# Fitting a nanobody around a helical tryptophan

A tryptophan sits on a helix of the YdhG-like domain-containing protein from Nocardioides, offering a binder its broad, flat indole ring. Nearby helical surface mixes leucines with charged and polar side chains. This site was the target for a series of nanobody variants.

Target sequence: MTEVEAYLETLAQADADIIRGYYTRALELVPEAIPARKYGMAALAYRDRGLVAIVVRAHGFSLCPFGSAPIERAAWLLGGLPTSSGAVRFTADRLIPPAAFDQMVLDSREGIDARLTRS

Starting nanobody: EVQLVESGGGLVQPGRSLTLSCAASGFTIDDNIMGWYRQAPGKQRELVAAIYGDNTKYADSVKGRFTISRDNAKNSIYLQMNSLRPEDTALYYCAKLLYISDSGPDDTSYAYWGQGTQVTVSS

Co-folded model of the target and the binder:
Amino acid sequence: MTEVEAYLETLAQADADIIRGYYTRALELVPEAIPARKYGMAALAYRDRGLVAIVVRAHGFSLCPFGSAPIERAAWLLGGLPTSSGAVRFTADRLIPPAAFDQMVLDSREGIDARLTRS
Amino acid sequence: EVQLVESGGGLVQPGRSLTLSCAASGFTIDDNIMGWYRQAPGKQRELVAAIYGDNTKYADSVKGRFTISRDNAKNSIYLQMNSLRPEDTALYYCAKLLYISDSGPDDTSYAYWGQGTQVTVSS
Repeated sequence: MTEVEAYLETLAQADADIIRGYYTRALELVPEAIPARKYGMAALAYRDRGLVAIVVRAHGFSLCPFGSAPIERAAWLLGGLPTSSGAVRFTADRLIPPAAFDQMVLDSREGIDARLTRS
Repeated sequence: EVQLVESGGGLVQPGRSLTLSCAASGFTIDDNIMGWYRQAPGKQRELVAAIYGDNTKYADSVKGRFTISRDNAKNSIYLQMNSLRPEDTALYYCAKLLYISDSGPDDTSYAYWGQGTQVTVSS
């Protein structure tokens, strides 16, 4: 059982379905990504770095693309969803728009590749 | 089968206006980031404006002068260019974008391009 599968089993089915939909899309964009645990969160990892994590919070969900730059660059696509330096908050009634999700995942991967290729 | 067909370019005097059009086929623009890029001779292609649903983004050099818009019924985007300057002279490309990079557009897996329409601003 993967870290992601184990986490999803702890959730109400509606919440798990939302998160699973996003991880399915992330794997379409980044087929090399694998389930892992990063910073205590179930996540997808790419080249052993955190790619994206989605977790339930008290009042919805939090998406972490493991860096502030993916969030900053996607801000114009987020339609005013609340953000912090490390996360985007959303709810079942107000989902992350598909293009914003795709941008953050691809930007997270590009950041990982840039750091690993240049080092 | 993605196709993007730009039109509306031409020669105009400084201070005048021009509207570019891009008709898309093979996909629905509403679900995608659409954009206008431009390339002047000897320069890299640069983002001018992008639209996703009701959200828009503009390059600083065109803010307040250019307006991107869309018409879902015609599956088309437009660029209204007001107060044109000689520095706006470039080949203008319509694009379907999966991802907007800081490095500019370069990878066909992240962007589909039209053939471009020339805008020339000169007295």

At the start, the nanobody's I33 in CDR1, A50, Y52, N55 and K57 in CDR2, and I100 in CDR3 gathered around that tryptophan, target W76. CDR3 also reached target R73 and the helix running through Q103, L106 and E110.

Each trial made one mutation in the current lead, the best design up to that point. All structures and binding changes here were computed, and none was measured.

## 1. L98→R

Binder L98, in CDR3, lay against target L29, D102 and L106. In the L98→R variant, predicted recognition of the target was intact, and the lead did not change. Arginine kept the L29 contact and formed a salt bridge with target D102, but left L106 and approached the like charge of target R25. These gains and costs may have cancelled.

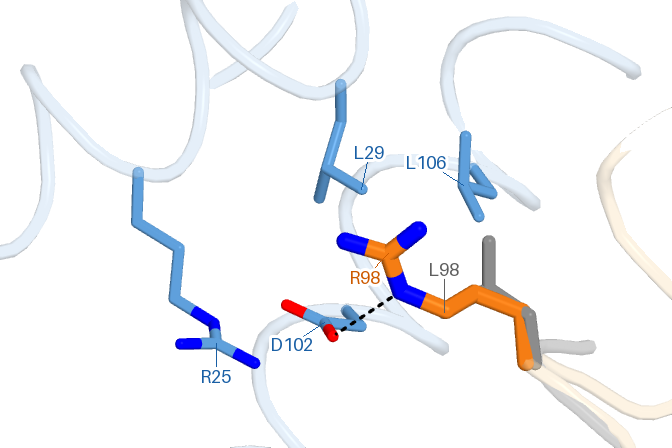
L98→R beside target R25, L29, D102 and L106, with the old side chain in gray, the new one in orange and target residues in blue. The close-ups each come from a single predicted structure, whose polar contacts are dashed; the text goes by what most predictions agree on, which may be fewer bonds.

## 2. N55→V

In CDR2, binder N55 rested on target W76. Set against the current lead, N55→V was modelled as an equivalent binder and was not kept. Valine also touched the ring, while binder D102 lost its salt bridge to target R73. A greasier side chain was apparently not enough by itself.

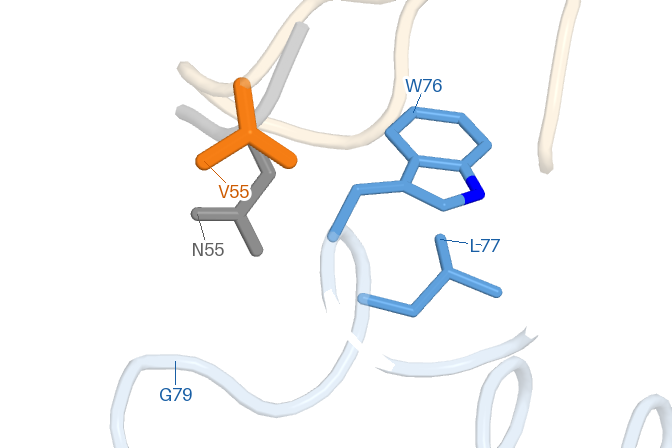
N55→V with target W76, L77 and G79.

## 3. L98→H

Histidine next replaced binder L98, the leucine touching target L29, D102 and L106. The variant was expected to bind less strongly, so leucine stayed. Histidine only grazed those residues, and binder Y110 lost its hold on target L106 and R109. The short, rigid ring probably supplied neither leucine's packing nor arginine's compensating salt bridge.

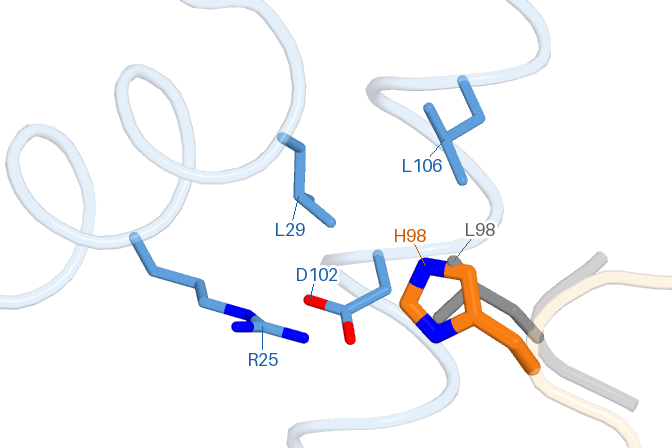
L98→H with target R25, L29, D102 and L106.

## 4. N55→A

This mutation trimmed binder N55, on target W76, to alanine. Predicted recognition was better, and N55→A was carried forward. Alanine still met the ring, although binder Y110 lost a hydrogen bond to target E110. Since valine had brought no gain, the benefit may have come from shedding a polar amide without adding branched bulk.

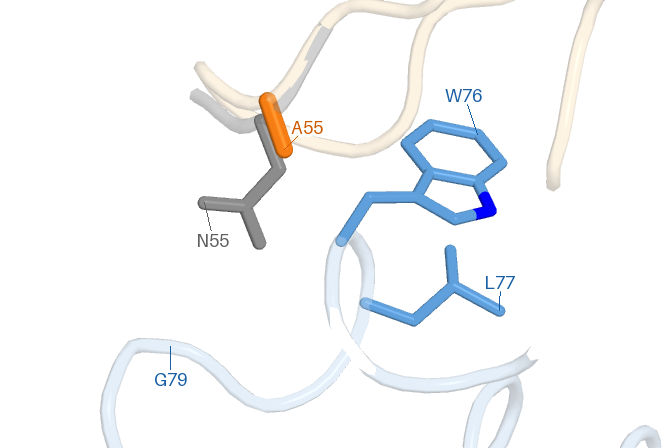
N55→A with target W76, L77 and G79.

## 5. Y52→L

Binder Y52, in CDR2, spread across target W76, L77, P97 and A99 and hydrogen-bonded to the backbone of A99. The Y52→L variant was a stronger predicted binder and became the current lead, with A55 retained.

Leucine touched only W76 and L77. Binder I33 also drew away from target A99, and binder L98 from target D102. These losses do not explain the gain, though a compact aliphatic group may have fitted the hydrophobic patch more comfortably.

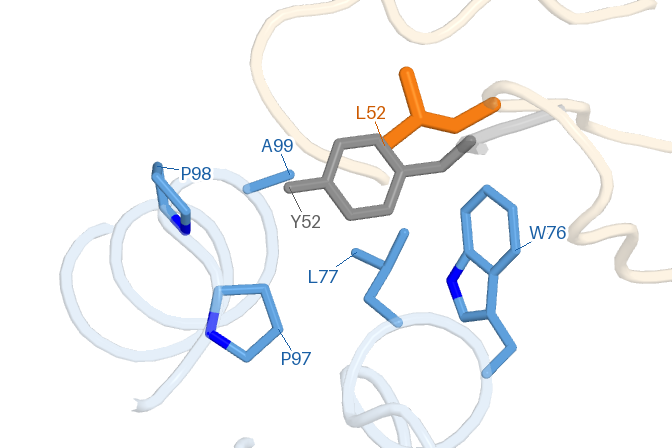
Y52→L with target W76, L77, P97, P98 and A99.

## 6. Y99→H

In the current lead, CDR3 residue Y99 lay along target Q103 and L106. With histidine there, the nanobody was expected to bind far less strongly, and the mutation was dropped. No reliable bound arrangement emerged, so there were no new contacts to interpret. A smaller, more polar ring may have covered the helix poorly.

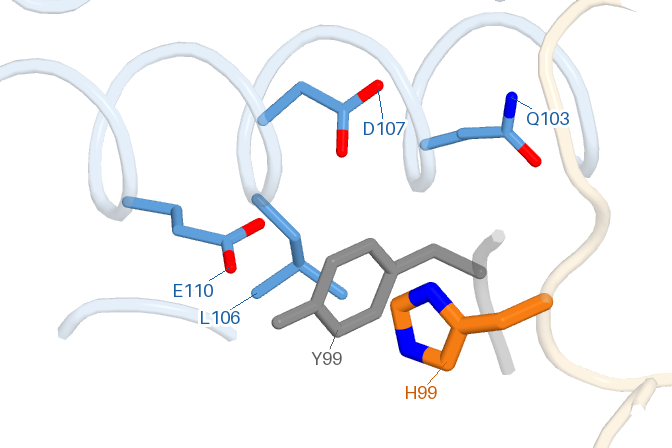
Y99→H with target Q103, L106, D107 and E110.

## 7. I100→H

Binder I100 pressed against target W76 while its backbone hydrogen-bonded to target Q103. In the I100→H variant, computed recognition was far poorer, so isoleucine remained. Both interactions survived, and binder Y99 even gained contact with target D107, leaving the drop unexplained by contacts alone. One possibility is the cost of stripping water from a polar imidazole to set it against the indole.

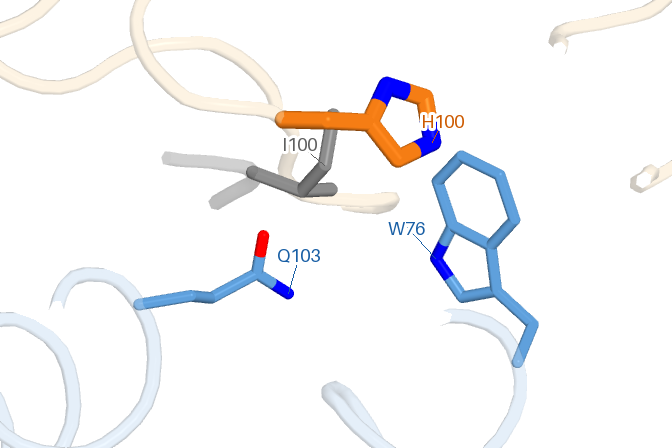
I100→H with target W76 and Q103.

## 8. Y110→E

Late in CDR3, binder Y110 leaned on target L106 and hydrogen-bonded to target R109. The Y110→E variant was modelled as a far weaker binder and was set aside. It could not be placed on the target with confidence. Glutamate might seem a natural partner for R109, but it lacks a ring to cover L106 and may have been repelled by the target's own E110.

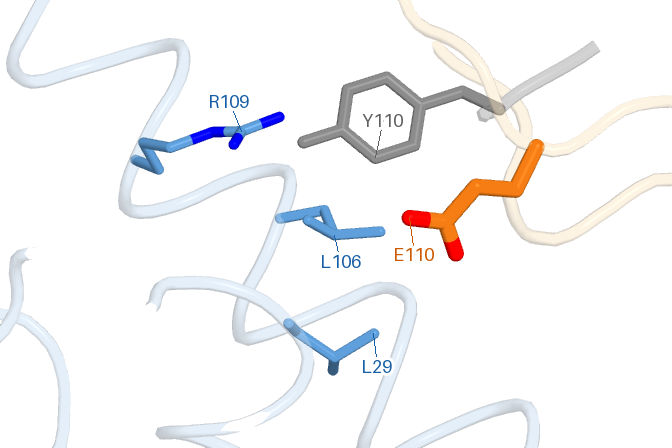
Y110→E with target L29, L106 and R109.

## 9. Y99→L

Leucine took the place of binder Y99 against target Q103 and L106. The variant was predicted to bind much less strongly, and tyrosine stayed. Leucine reached target L106 and D107 but lost Q103. Together with the histidine result, this suggested that the position needed tyrosine's size, and perhaps its hydroxyl, beyond simply a ring or a hydrophobic group.

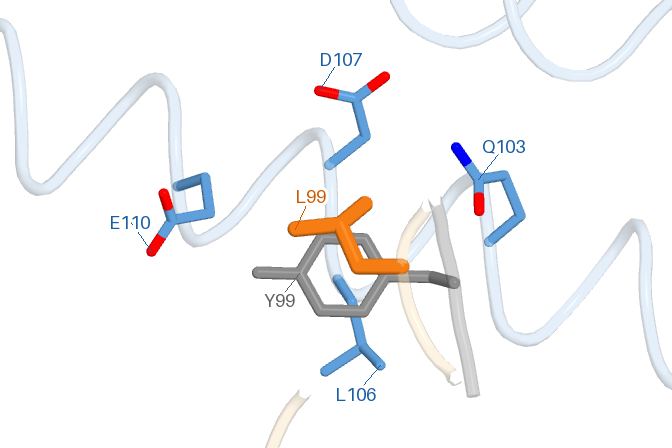
Y99→L with target Q103, L106, D107 and E110.

## 10. I29→V

Binder I29, in CDR1, had no lasting contact with the target. Predicted recognition was intact with I29→V, and the lead kept isoleucine. Valine also stayed clear of the interface, which probably explains why losing one carbon mattered so little.

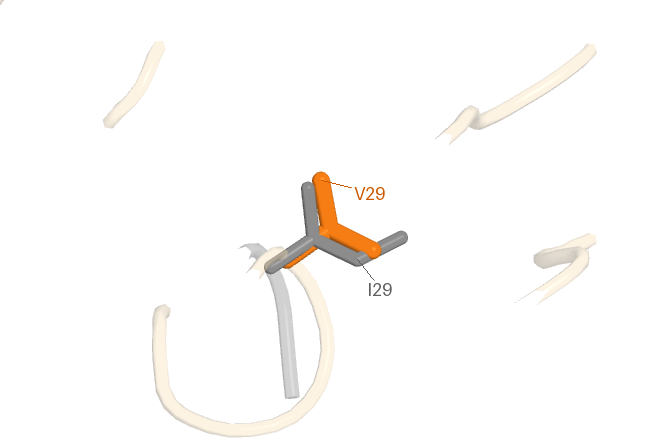
I29→V, with no target residue near enough to be drawn.

## 11. L52→H

Binder L52 sat on target W76 and L77. Compared with the current lead, L52→H was a weaker predicted binder and was not adopted. Histidine kept both contacts and reached target A99, as tyrosine once had. Both polar rings ranked below leucine, suggesting that a nonpolar fit counted for more than extra reach.

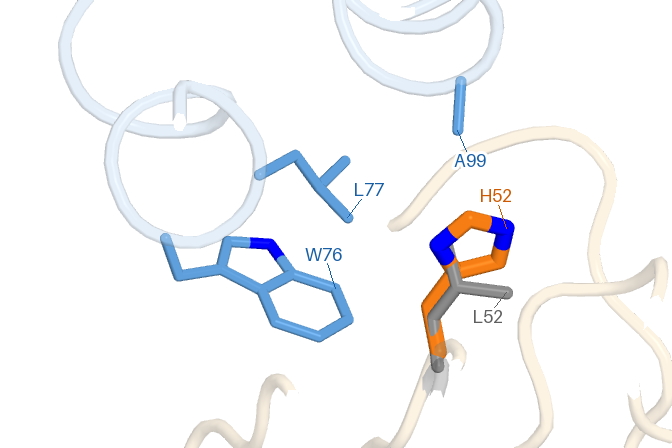
L52→H with target W76, L77 and A99.

## 12. I33→Y

In CDR1, binder I33 touched target W76. The I33→Y variant was expected to bind far less strongly and was discarded. Its position on the target was too uncertain to read contacts from. Plausibly, the much larger side chain crowded the space where the tryptophan sat.

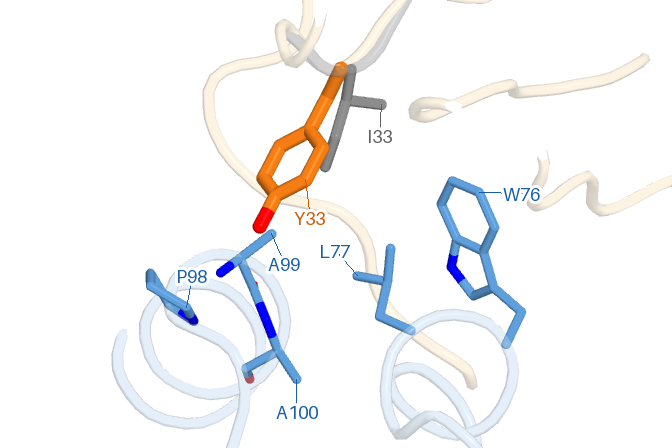
I33→Y, laid onto the earlier design's pose, with target W76, L77, P98, A99 and A100.

## 13. Y110→R

Arginine replaced binder Y110, the partner of target L106 and R109. Modelled recognition was poorer, so tyrosine was retained. Arginine found no stable contact, and binder I33 and L52 slipped off target W76, despite gains by CDR3 at target D107 and R73. Repulsion from R109 may have contributed, but setbacks with both charges pointed to the loss of tyrosine's own interactions.

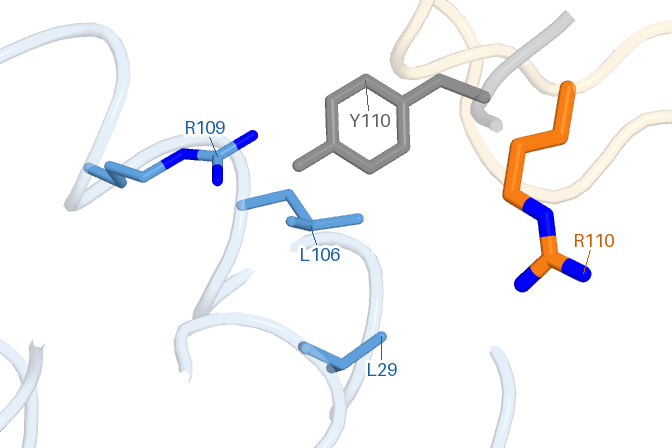
Y110→R with target L29, L106 and R109.

## 14. D102→A

Binder D102, in CDR3, had begun with a salt bridge to target R73 but held no consistent contact in the current lead. The D102→A variant was computed to be a stronger binder, and the mutation joined A55 and L52 in the lead.

Alanine settled against target R73, and its backbone hydrogen-bonded to target E110. The backbones of binder I100 and S101 gained hydrogen bonds to R73, and S101 also bonded to E110. Removing a negative charge near that glutamate likely let the loop lie closer.

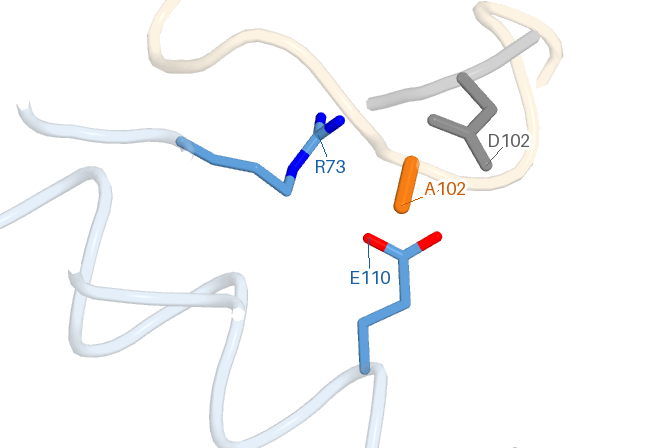
Binder D102→A with target R73 and E110.

## 15. A55→P

Proline replaced binder A55, which rested on target W76. The variant was predicted to bind far less strongly, and alanine stayed. The nanobody shifted on the target, leaving proline only brushing target Y39 and G40. Proline restricts the backbone and lacks an amide hydrogen, so it may have distorted the CDR2 turn.

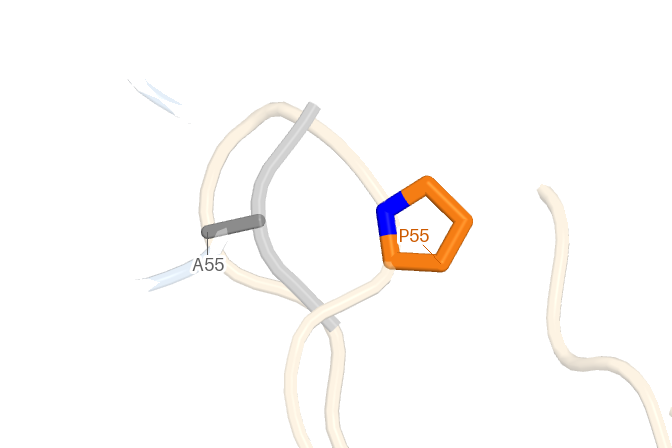
A55→P, with the old binder laid onto the new pose and no target residue near enough to be drawn.

## 16. I33→L

Binder I33, still against target W76, was exchanged for its isomer leucine. Predicted recognition was intact, and the lead was unchanged. Leucine made the same contact. Given the tyrosine result, size and aliphatic character seemed to matter more than where the chain branched.

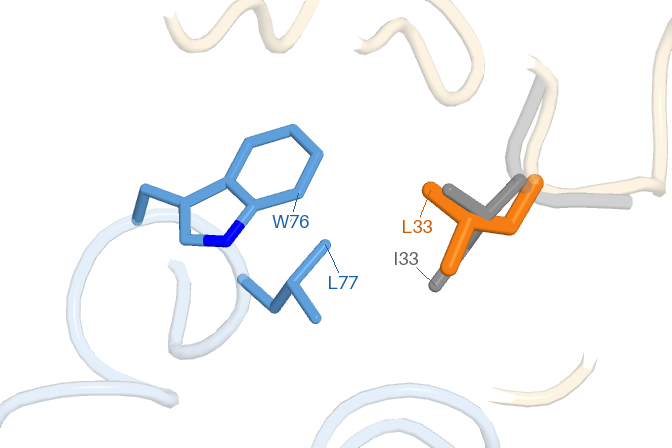
I33→L with target W76 and L77.

## The resulting design

The best design overall was Y52→L + N55→A + D102→A. Its predicted binding was far better than that of the start, and its interface was modelled with confidence.

Final nanobody: EVQLVESGGGLVQPGRSLTLSCAASGFTIDDNIMGWYRQAPGKQRELVAAILGDATKYADSVKGRFTISRDNAKNSIYLQMNSLRPEDTALYYCAKLLYISASGPDDTSYAYWGQGTQVTVSS

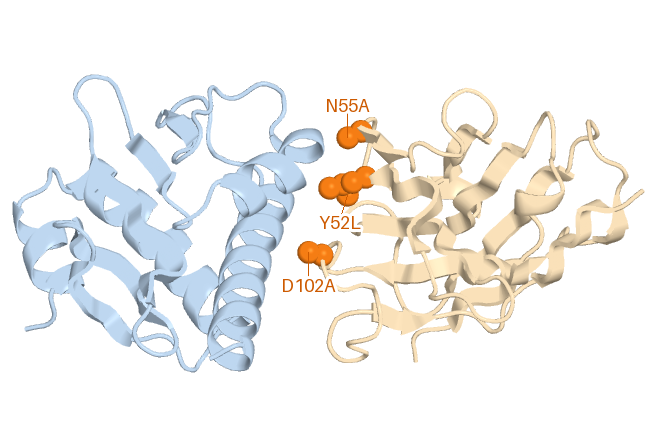
The final complex, with the target in pale blue, the binder in pale orange and the side chains that differ from the start as orange spheres.

## What this target wants from a binder

Around target W76 and L77, the predictions favored compact, nonpolar side chains: isoleucine or leucine at binder position 33, leucine at 52, alanine at 55 and isoleucine at 100. Binder A50 and K57 also lined the tryptophan but were never varied.

Along the helix bearing target L106, they favored tyrosines at binder positions 99 and 110, which combined ring packing with hydrogen bonds to target E110 and R109, respectively, in the final model. Binder position 98 accepted leucine or arginine. At binder position 102, small, neutral alanine was preferred to aspartate, apparently letting the CDR3 backbone and its serines bond to target R73 and E110.

The predictions argued against histidine at binder positions 52, 98, 99 and 100, a bulky ring at 33, proline at 55, leucine at 99 and either charge at 110. Touching more of the target was no guarantee of better predicted binding, and every mutation that was kept made a side chain smaller.